The target is a DUF2795 domain-containing protein from an unclassified member of the Halobacteriales, possibly represented here by a single domain.

Target sequence: MRINDTYDAFEQTYSYPVDRETVIETMGDRTVESPHGTNETIAEILTRAETETYETSRDLCDVFAGHLSDQYIGRKFYDDRGDNVGTTPNTRT

The binder is an antibody Fv, with each chain numbered sequentially.

Starting design: VH: EVQLVQSGAEVKKPGSSVKVSCKASGYNFRRAVDSWVRQAPGQGLEWMGVIFHLFGITNYAQKFQGRVTITADESTSTAYMELSSLRSEDTAVYYCARANFDSMTALHYWGQGTLVTVSS VL: NFMLTQPHSVSESPGKTVTISCTRSSGDIGDGYVQWYQQRPGSAPTTVIYENNKRPSGVPDRFSGSIDSSSNSASLTISGLKTEDEADYYCQSLDEKSASLVFGGGTKLTVL

Predicted complex (target, then binder):
């Protein structure tokens, strides 16, 4: 599935708040298409983050986008920008 | 159906600034990646910069670094491009053009263009 | 950034096939996706090929795209030429290192 399809699935599948364990159990094995290199699973991407609970679908989408590997073209843009890597203030404690 | 509607034509004096708007509909604004592209009379397409609405991150062509500012207002689904210190060679049609976050390189939707004329 | 070089103009007769080249000056043509845009006079560009060889919905299959690593180039091929194909055509690719979009200089297609 492409990144935008993944965002749709996150928005349509869960009642929020939702924990990472639930997302991994329900769609963690699905692969995210990459234009280059090896596709990664949703579980691989989300487990890179420290965040384990998502208050809104926007929070889940932001954590997911911020932890895509650099083989995803969009990820490369904001990685080169330093600290603005998809992390948000709503991940505080 | 995605629509990008730009602000109207402008006539500017050298040394001034212009701010062009691009109002979007028919697509999720946060998932959009908007580029600004200009075309001088009788010339080719020239990329100026991009905004990634999801993160609010911008990247500018080196030629325009320091003169161009791209901003957005999610509440109105509107992107803006401001070009400062205008010169006569900045006379062009300015386009906003939109890609998806996951492809970012293919500009599938284009605004109608905004003619900016810089003359004394 | 690299440059994308296109011929200034090409011409061909209705019903024939034309190929427009797009040569990348440095790095590999395969490192960025190649898009092709059609622009008629007084109009905004429209996409005819994206991601090297894909067609948007509504673009006829007589438009095709390819890349060639040995010549470091992309090609737009239009078969069964029609008079409405007369337009300017631009290739475009991503400079992955600078995160910049690069356009070719454009090719004027004349249909005789």
């Amino acid at each position: 599935m492409r990144i935008n399809d993944t965002y749709d699935a996150f928005e349509q599948t869960y009642s929020y708040p939702v924990d990472r364990e639930t997302v991994i159990e329900t769609m963690g094995d699905r692969t995210v298409e990459s234009p280059h290199g090896t596709n990664e699973t949703i579980a691989e991407i989300l487990t890179r983050a420290e965040t384990e609970t998502y208050e809104t679908s926007r929070d889940l989408c932001d954590v997911f986008a911020g932890h895509l590997s650099d083989q995803y073209i969009g990820r490369k843009f904001y990685d080169d920008r330093g600290d603005n890597v998809g992390t948000t203030p709503n991940t505080r404690t | 159906e995605v629509q990008l509607v730009q602000s109207g034509a402008e006539v500017k004096k050298p040394g001034s600034s212009v701010k062009v708007s691009c109002k979007a509909s028919g697509y999720n604004f946060r998932r959009a990646v908007d580029s600004w592209v200009r075309q001088a009379p009788g010339q080719g397409l020239e990329w100026m910069g991009v905004i990634f609405h999801l993160f609010g991150i911008t990247n500018y062509a080196q030629k325009f670094q320091g003169r161009v500012t791209i901003t957005a207002d999610e509440s109105t689904s509107t992107a803006y491009m401001e070009l400062s210190s205008l010169r006569s060679e900045d006379t062009a049609v300015y386009y906003c053009a939109r890609a998806n976050f996951d492809s970012m390189t293919a500009l599938h939707y284009w605004g109608q263009g905004t003619l900016v004329t810089v003359s004394s | 950034n690299f440059m994308l070089t296109q011929p200034h103009s090409v011409s061909e007769s209705p019903g024939k096939t034309v190929t427009i080249s797009c040569t990348r000056s440095s790095g590999d043509i395969g490192d960025g996706y190649v898009q092709w845009y059609q622009q008629r006079p007084g109009s905004a560009p429209t996409t005819v090929i994206y991601e090297n060889n894909k067609r948007p919905s509504g673009v006829p299959d007589r438009f095709s795209g390819s890349i060639d690593s040995s010549s470091n180039s992309a090609s737009l091929t239009i078969s069964g030429l029609k008079t409405e194909d007369e337009a300017d055509y631009y290739c475009q690719s991503l400079d992955e290192k600078s995160a910049s979009l690069v356009f070719g200089g454009g090719t004027k297609l004349t249909v005789l």

The site is largely helical. It mixes charged residues (Arg2, Asp8, Glu11, Arg58, Asp62) with nonpolar and aromatic ones (Ile3, Tyr7, Ala65, Ile73, Phe77), and a loop adds Pro35 and His36. Below, binder residues are marked heavy-chain or light-chain; all others are the target's. Every structure and outcome here is a computed prediction, untested by experiment.

The first mutant combines heavy-chain Arg30Lys and Arg31Lys with light-chain Ser98Lys and Ala99Ser. Heavy-chain Arg30 pairs with Asp62, and heavy-chain Arg31 with Asp8 and Glu11; the serine has no stable partner, and the alanine touches Phe77. The set is expected to hurt. No reliable pose emerges, perhaps because lysine cannot reproduce arginine's broad hydrogen bonding to carboxylates. The starting design remains the incumbent, the best so far and the parent of the next mutant.

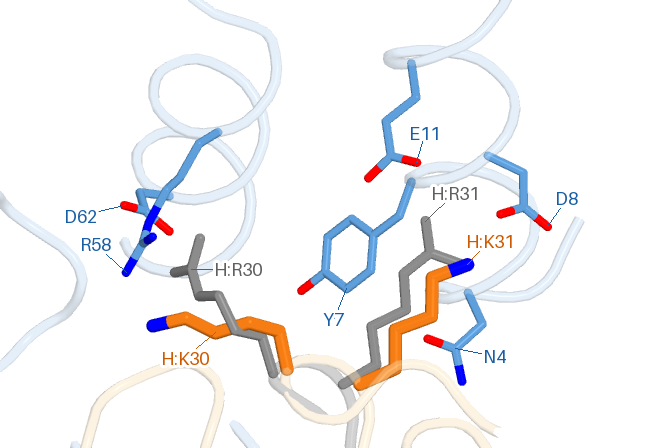
Heavy-chain Arg30Lys and Arg31Lys are laid onto the earlier pose near Asp8, Glu11 and Asp62, with old side chains gray, new ones orange and target residues blue. The close-ups each come from a single predicted structure, whose polar contacts are dashed; the text follows the consensus of the predictions, so the two can differ.

Heavy-chain Phe55Ile, Asn59Ile and Phe101Leu replace, respectively, a ring against Ala65 and Tyr78, an unengaged amide and a ring against Ile3. Binding is expected to stay about the same, so the incumbent stands. Heavy-chain Ile55 keeps only Ala65, while heavy-chain Leu101 reaches Ile3 and Tyr7 in a shifted pose; gains and losses may cancel.

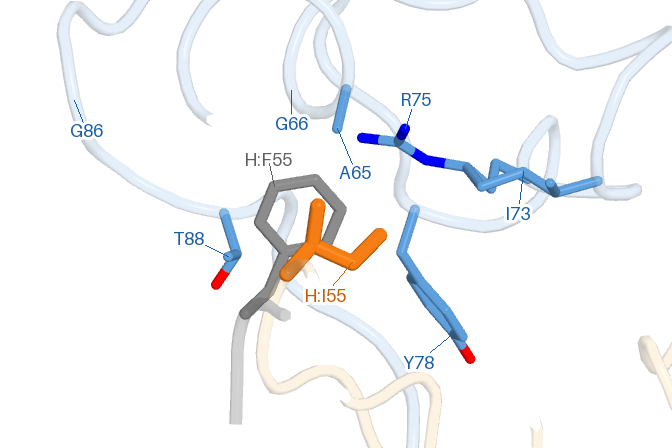
Heavy-chain Phe55Ile is shown with Ala65 and Tyr78.

Heavy-chain Leu54Gln changes a residue that only grazes Tyr7, Asp62 and Ala65. This mutant is expected to be a stronger binder and becomes the incumbent. The pose adjusts, and the glutamine hydrogen-bonds to Tyr7 and Asp62. Its amide probably satisfies polar groups that leucine could not.

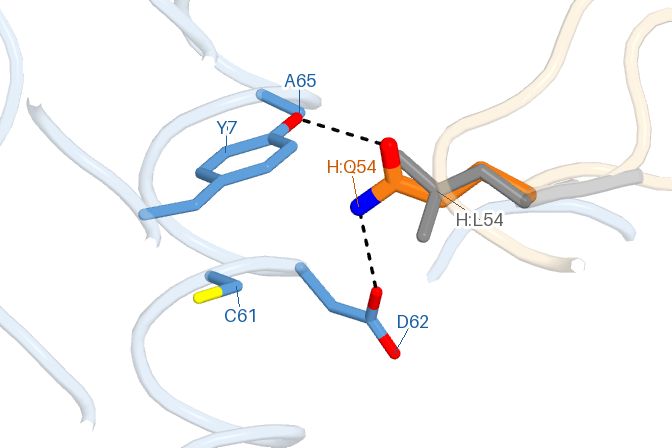
Heavy-chain Leu54Gln is shown with Tyr7, Cys61, Asp62 and Ala65.

Heavy-chain Arg30Lys now comes with light-chain Asp31Ser. The arginine lies against Arg58 while pairing with Asp62, and the aspartate skims His36. The edits are expected to hurt badly. The complex cannot be placed with confidence; the recurring arginine edit is suspect, though not isolated.

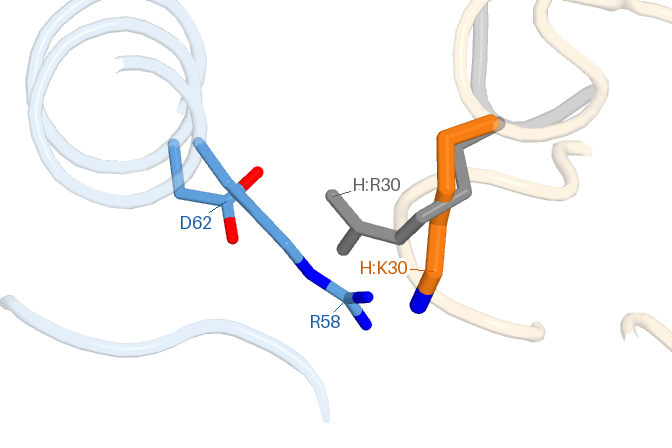
Heavy-chain Arg30Lys is laid onto the earlier pose beside Arg58 and Asp62.

Heavy-chain Phe101Lys and light-chain Glu96Trp alter a ring nestled against Ile3, Tyr7 and Ala65, and an acid paired with Lys76. A much weaker binder is expected, with no dependable pose. Putting a charge into a nonpolar patch is a plausible cause, as is the tryptophan's bulk.

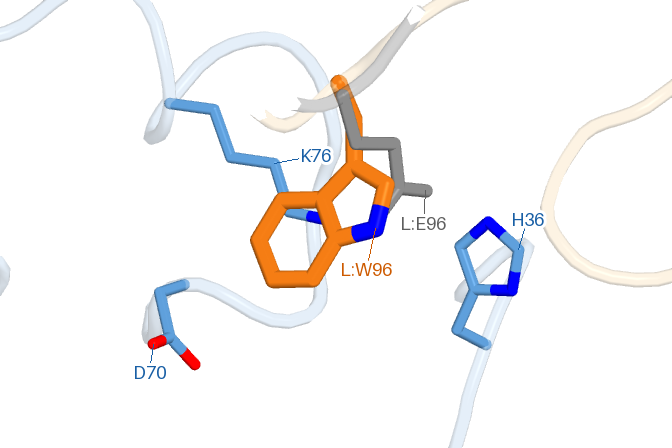
Light-chain Glu96Trp is overlaid on the earlier pose near His36, Asp70 and Lys76.

Heavy-chain Arg31Gly and Ser103Arg change the arginine that rests on Tyr7 and bridges Asp8 and Glu11, plus a serine without steady contacts. They are expected to hurt greatly. The binding geometry becomes uncertain, suggesting that an arginine added elsewhere cannot replace the one facing the acids.

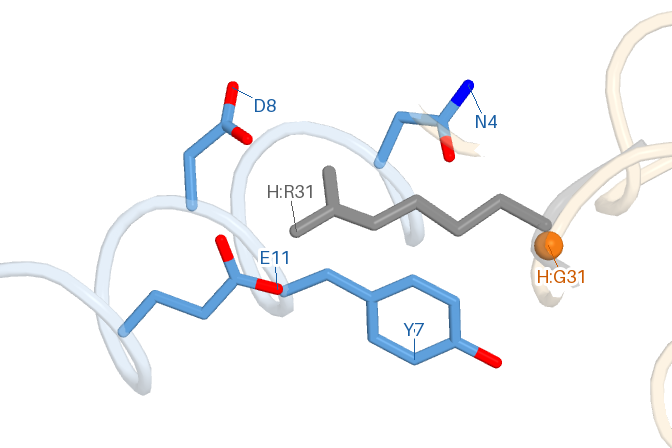
Heavy-chain Arg31Gly is laid onto the earlier pose by Tyr7, Asp8 and Glu11.

The next mutant carries heavy-chain Tyr27Asn, Ile57Asp and Asp102Arg with light-chain Glu51Asp. The tyrosine hydrogen-bonds to Asn4, the isoleucine touches Tyr78, the original aspartate bonds to the backbone of Ile3 and Asn4, and the glutamate brushes Arg2. It is expected to be a far weaker binder. No clear pose is available, but the new arginine may be repelled by Arg2.

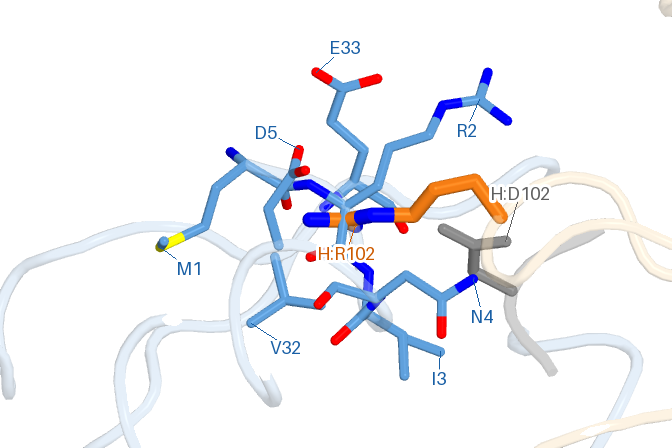
Heavy-chain Asp102Arg is overlaid on the earlier pose near Arg2, Ile3 and Asn4.

Light-chain Lys97Ser shortens a side chain with no lasting target contact. It is expected to make little difference and is not kept. The serine is equally unengaged, which may explain the indifference.

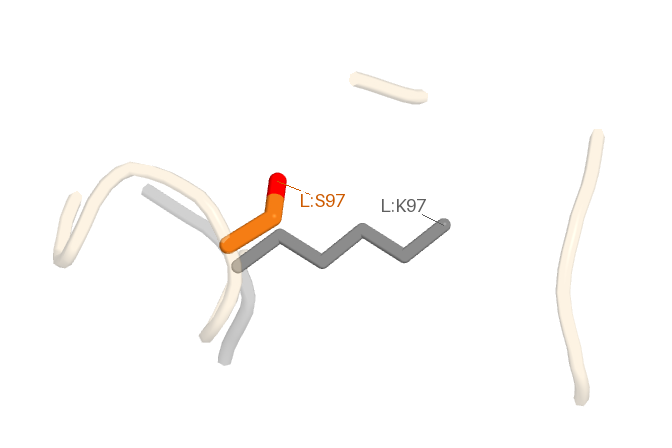
Light-chain Lys97Ser is shown with no target residue near enough to draw.

Heavy-chain Phe55Leu and Gly56Ser accompany light-chain Glu96Leu. The phenylalanine meets Ala65, Tyr78 and Pro89, the glycine is free, and the glutamate pairs with Lys76. The combination is expected to help and becomes the incumbent. In a shifted pose, heavy-chain Leu55 lies against Asp62 and Ala65 while the serine stays free. Light-chain Leu96 meets His36, and its backbone hydrogen-bonds to that of Arg75. The new fit may outweigh the lost salt bridge, although no single edit can be credited.

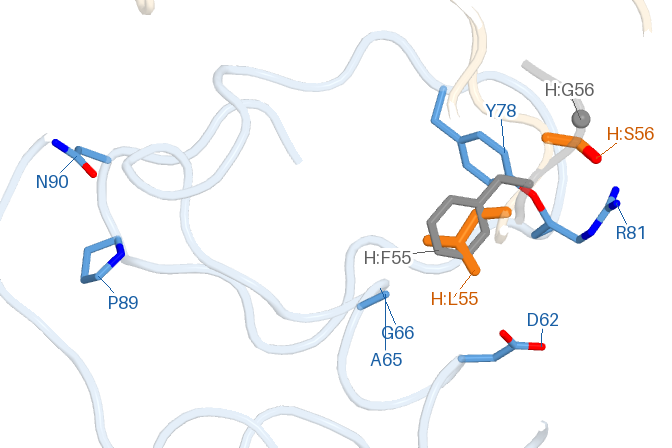
Heavy-chain Phe55Leu and Gly56Ser are shown with Asp62, Ala65 and Tyr78.

Heavy-chain Ser56Asn and Asp102Leu replace that free serine and the aspartate bonded to the backbone of Ile3 and Asn4. A weaker binder is expected. Leucine contacts Ile3 and Tyr7, but its side chain cannot accept hydrogen bonds, a likely cost. Light-chain Glu51 also loses its salt bridge to Arg2 as the pose moves.

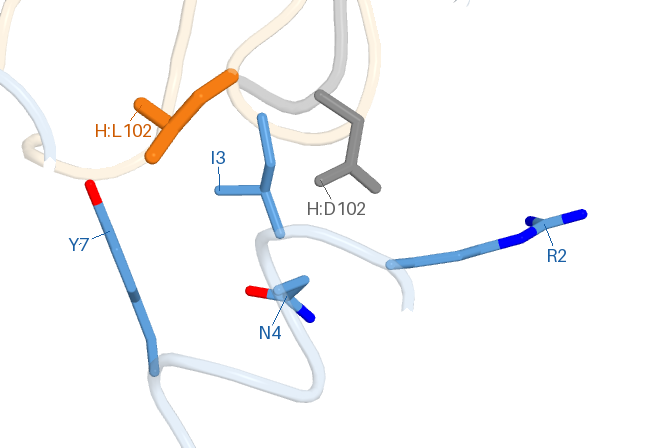
Heavy-chain Asp102Leu is shown with Arg2, Ile3, Asn4 and Tyr7.

Heavy-chain Arg30Gly, Leu55Gly and Asn100His are joined by light-chain Gly32Leu. The old arginine and leucine both engage Asp62, while the asparagine grazes Asn4 and the old glycine His36. These edits are expected to hurt severely. No trustworthy pose results, possibly because the glycines strip away the side chains around Asp62.

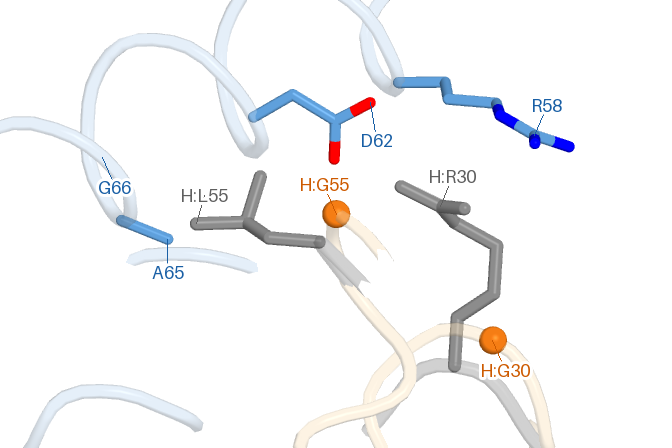
Heavy-chain Leu55Gly and Arg30Gly are laid onto the earlier pose near Arg58, Asp62 and Ala65.

Heavy-chain Phe101Leu and Thr105Asp change the ring now touching Ile3, Tyr7, Ala65 and Ile73, and a threonine lacking a partner. This mutant is expected to be a stronger binder and takes over as incumbent. Leucine retains Ile3 and Tyr7, and aspartate hydrogen-bonds to His36. That bond may supply the gain, since the same leucine appeared in a neutral mutant, but neither edit is tested alone.

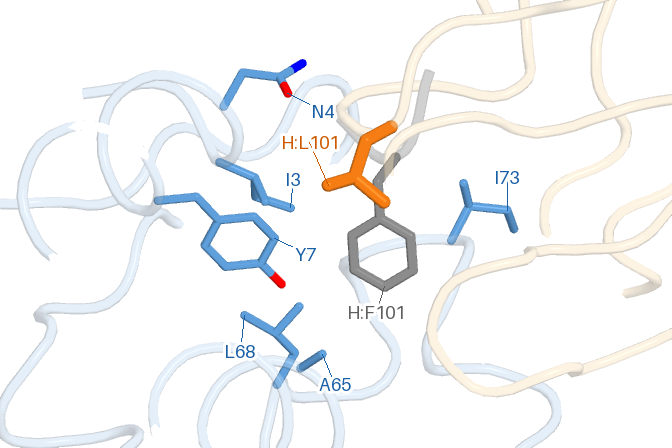
Heavy-chain Phe101Leu is shown with Ile3, Tyr7, Ala65 and Ile73.

Another mutant combines heavy-chain Gln54Tyr and Asp102Trp with light-chain Tyr33Trp and Ser98Asp. The glutamine bonds to Tyr7, Asp62 and the Cys61 backbone, and the aspartate holds Arg2 through Asn4. The tyrosine covers Pro35 and His36, while the serine skims Lys76 and Phe77. A far weaker binder is expected. The pose is unresolved; large rings probably fit poorly where compact polar groups were bonded.

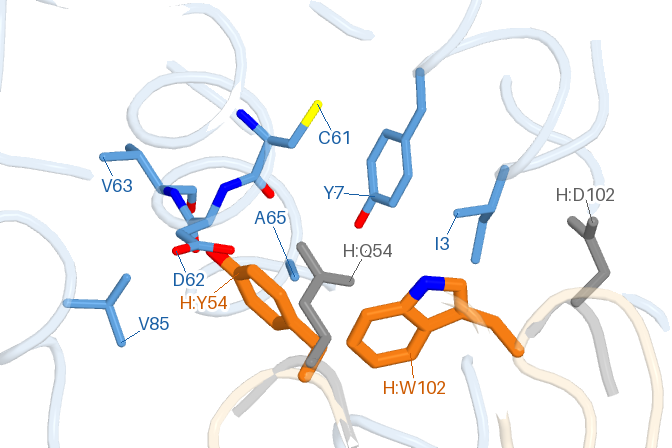
Heavy-chain Asp102Trp and Gln54Tyr are overlaid on the earlier pose near Ile3, Tyr7 and Asp62.

Light-chain Lys97Ser and Ala99Gly trim a lysine brushing Lys76 and an alanine against Ile73 and Phe77. Binding is expected to be essentially unchanged, and the incumbent stays. The pose shifts, leaving the serine free and the glycine just reaching Gly74, so the alanine's methyl group seems dispensable.

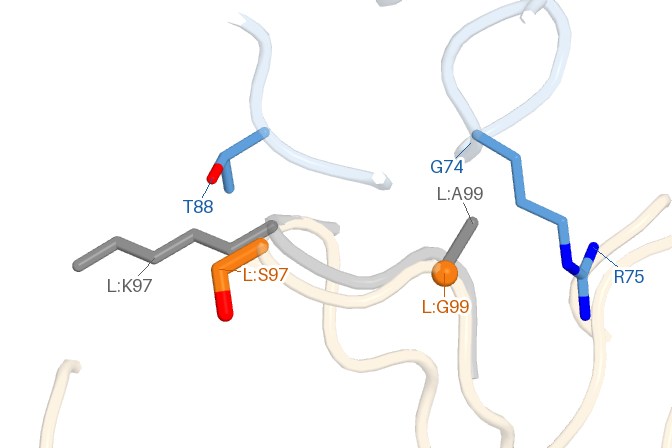
Light-chain Ala99Gly and Lys97Ser appear near Gly74 and Arg75, with the old binder laid onto the new pose.

Heavy-chain Leu55Ile swaps isomers at a position packed against Asp62, Ala65 and Tyr78. The edit is expected to hurt. Isoleucine loses Ala65 and only grazes the others, suggesting that branching nearer the backbone fits this surface less well.

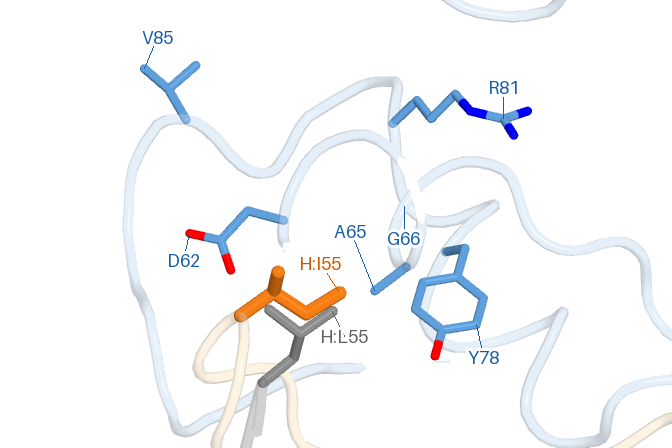
Heavy-chain Leu55Ile is shown with Asp62, Ala65 and Tyr78.

Heavy-chain Arg30His and Asp105Lys, with light-chain Gly32Arg, replace the salt-bridge partner of Asp62, the hydrogen-bond partner of His36 and a glycine at that histidine's edge. The mutant is expected to be a much weaker binder. It has no reliable pose; lost polar contacts and positive charge gathered around His36 could both contribute.

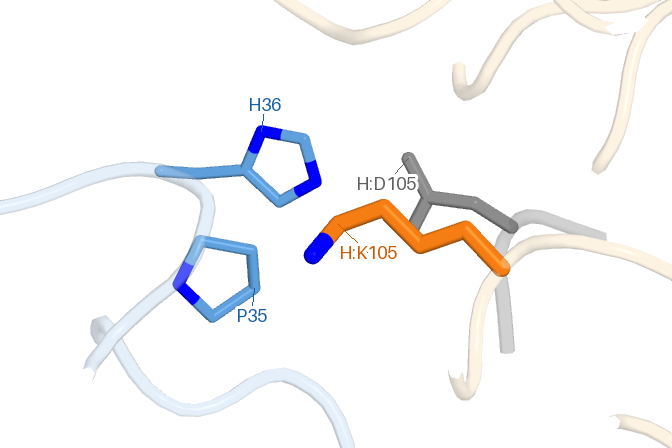
Heavy-chain Asp105Lys is laid onto the earlier pose beside Pro35 and His36.

Heavy-chain Gln54Asn, Asp102Tyr and Ser103Met alter the glutamine linking Tyr7 and Asp62, the aspartate holding Arg2 through Asn4, and a serine grazing Ile73. They are expected to hurt greatly. Placement is uncertain, but the shorter amide may fall short of its partners, and tyrosine is unlikely to mimic a carboxylate.

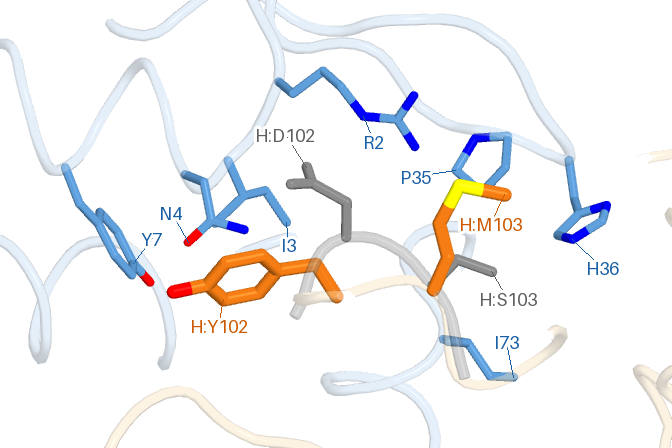
Heavy-chain Asp102Tyr and Ser103Met are overlaid on the earlier pose near Arg2, Ile3, Asn4 and Ile73.

Heavy-chain Asn100Pro comes with light-chain Lys97Ser, Ser98Thr and Ala99Gly. The asparagine lightly touches Asn4, the lysine and serine brush Lys76, and the alanine rests on Ile73 and Phe77. The set is expected to help and becomes the incumbent. The new residues make scant contact, but the pose shifts and heavy-chain Tyr27 and Arg31 gain contacts with Asn4. Proline may steady its loop, though the contacts do not establish the cause.

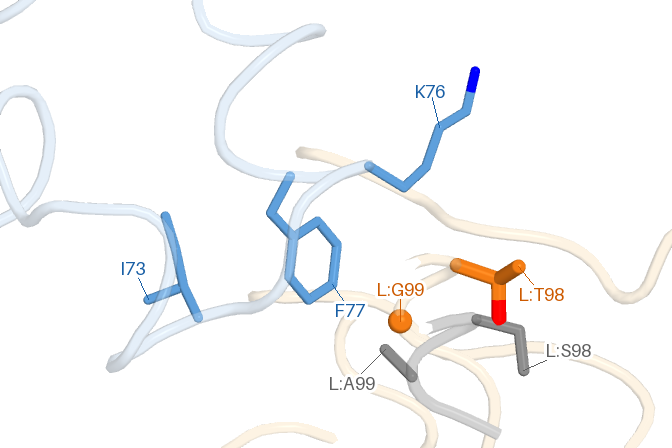
Light-chain Ala99Gly and Ser98Thr are shown with Ile73, Lys76 and Phe77.

This mutant is the best overall and is expected to be a far stronger binder than the start, with moderate confidence in its modelled interface. It carries heavy-chain Leu54Gln, Phe55Leu, Gly56Ser, Asn100Pro, Phe101Leu and Thr105Asp, and light-chain Glu96Leu, Lys97Ser, Ser98Thr and Ala99Gly.

Final design: VH: EVQLVQSGAEVKKPGSSVKVSCKASGYNFRRAVDSWVRQAPGQGLEWMGVIFHQLSITNYAQKFQGRVTITADESTSTAYMELSSLRSEDTAVYYCARAPLDSMDALHYWGQGTLVTVSS VL: NFMLTQPHSVSESPGKTVTISCTRSSGDIGDGYVQWYQQRPGSAPTTVIYENNKRPSGVPDRFSGSIDSSSNSASLTISGLKTEDEADYYCQSLDLSTGSLVFGGGTKLTVL

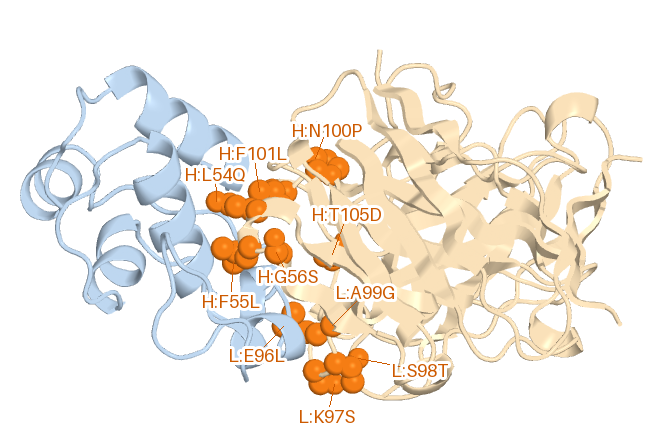
The final complex is shown with the target pale blue, the binder pale orange and side chains that differ from the start as orange spheres.

For this target, the predictions favor closely matched polar anchors: heavy-chain Arg30 facing Asp62, heavy-chain Arg31 facing Asp8 and Glu11, heavy-chain Gln54 linking Tyr7 and Asp62, and heavy-chain Asp102 on the backbone of Ile3 and Asn4. They favor nonpolar packing alongside, with heavy-chain Leu55 at Ala65, heavy-chain Leu101 at Ile3 and Tyr7, and heavy-chain Phe52 at Ile73 and Phe77. His36 accommodates both heavy-chain Asp105 and light-chain Leu96.

The clearest preferences, from single edits, are glutamine over leucine at heavy-chain 54 and leucine over isoleucine at heavy-chain 55. Combined edits argue, less directly, against replacing either arginine, even with lysine, against nonpolar, aromatic or basic residues at heavy-chain 102, and against positive charge at heavy-chain 101 or beside His36.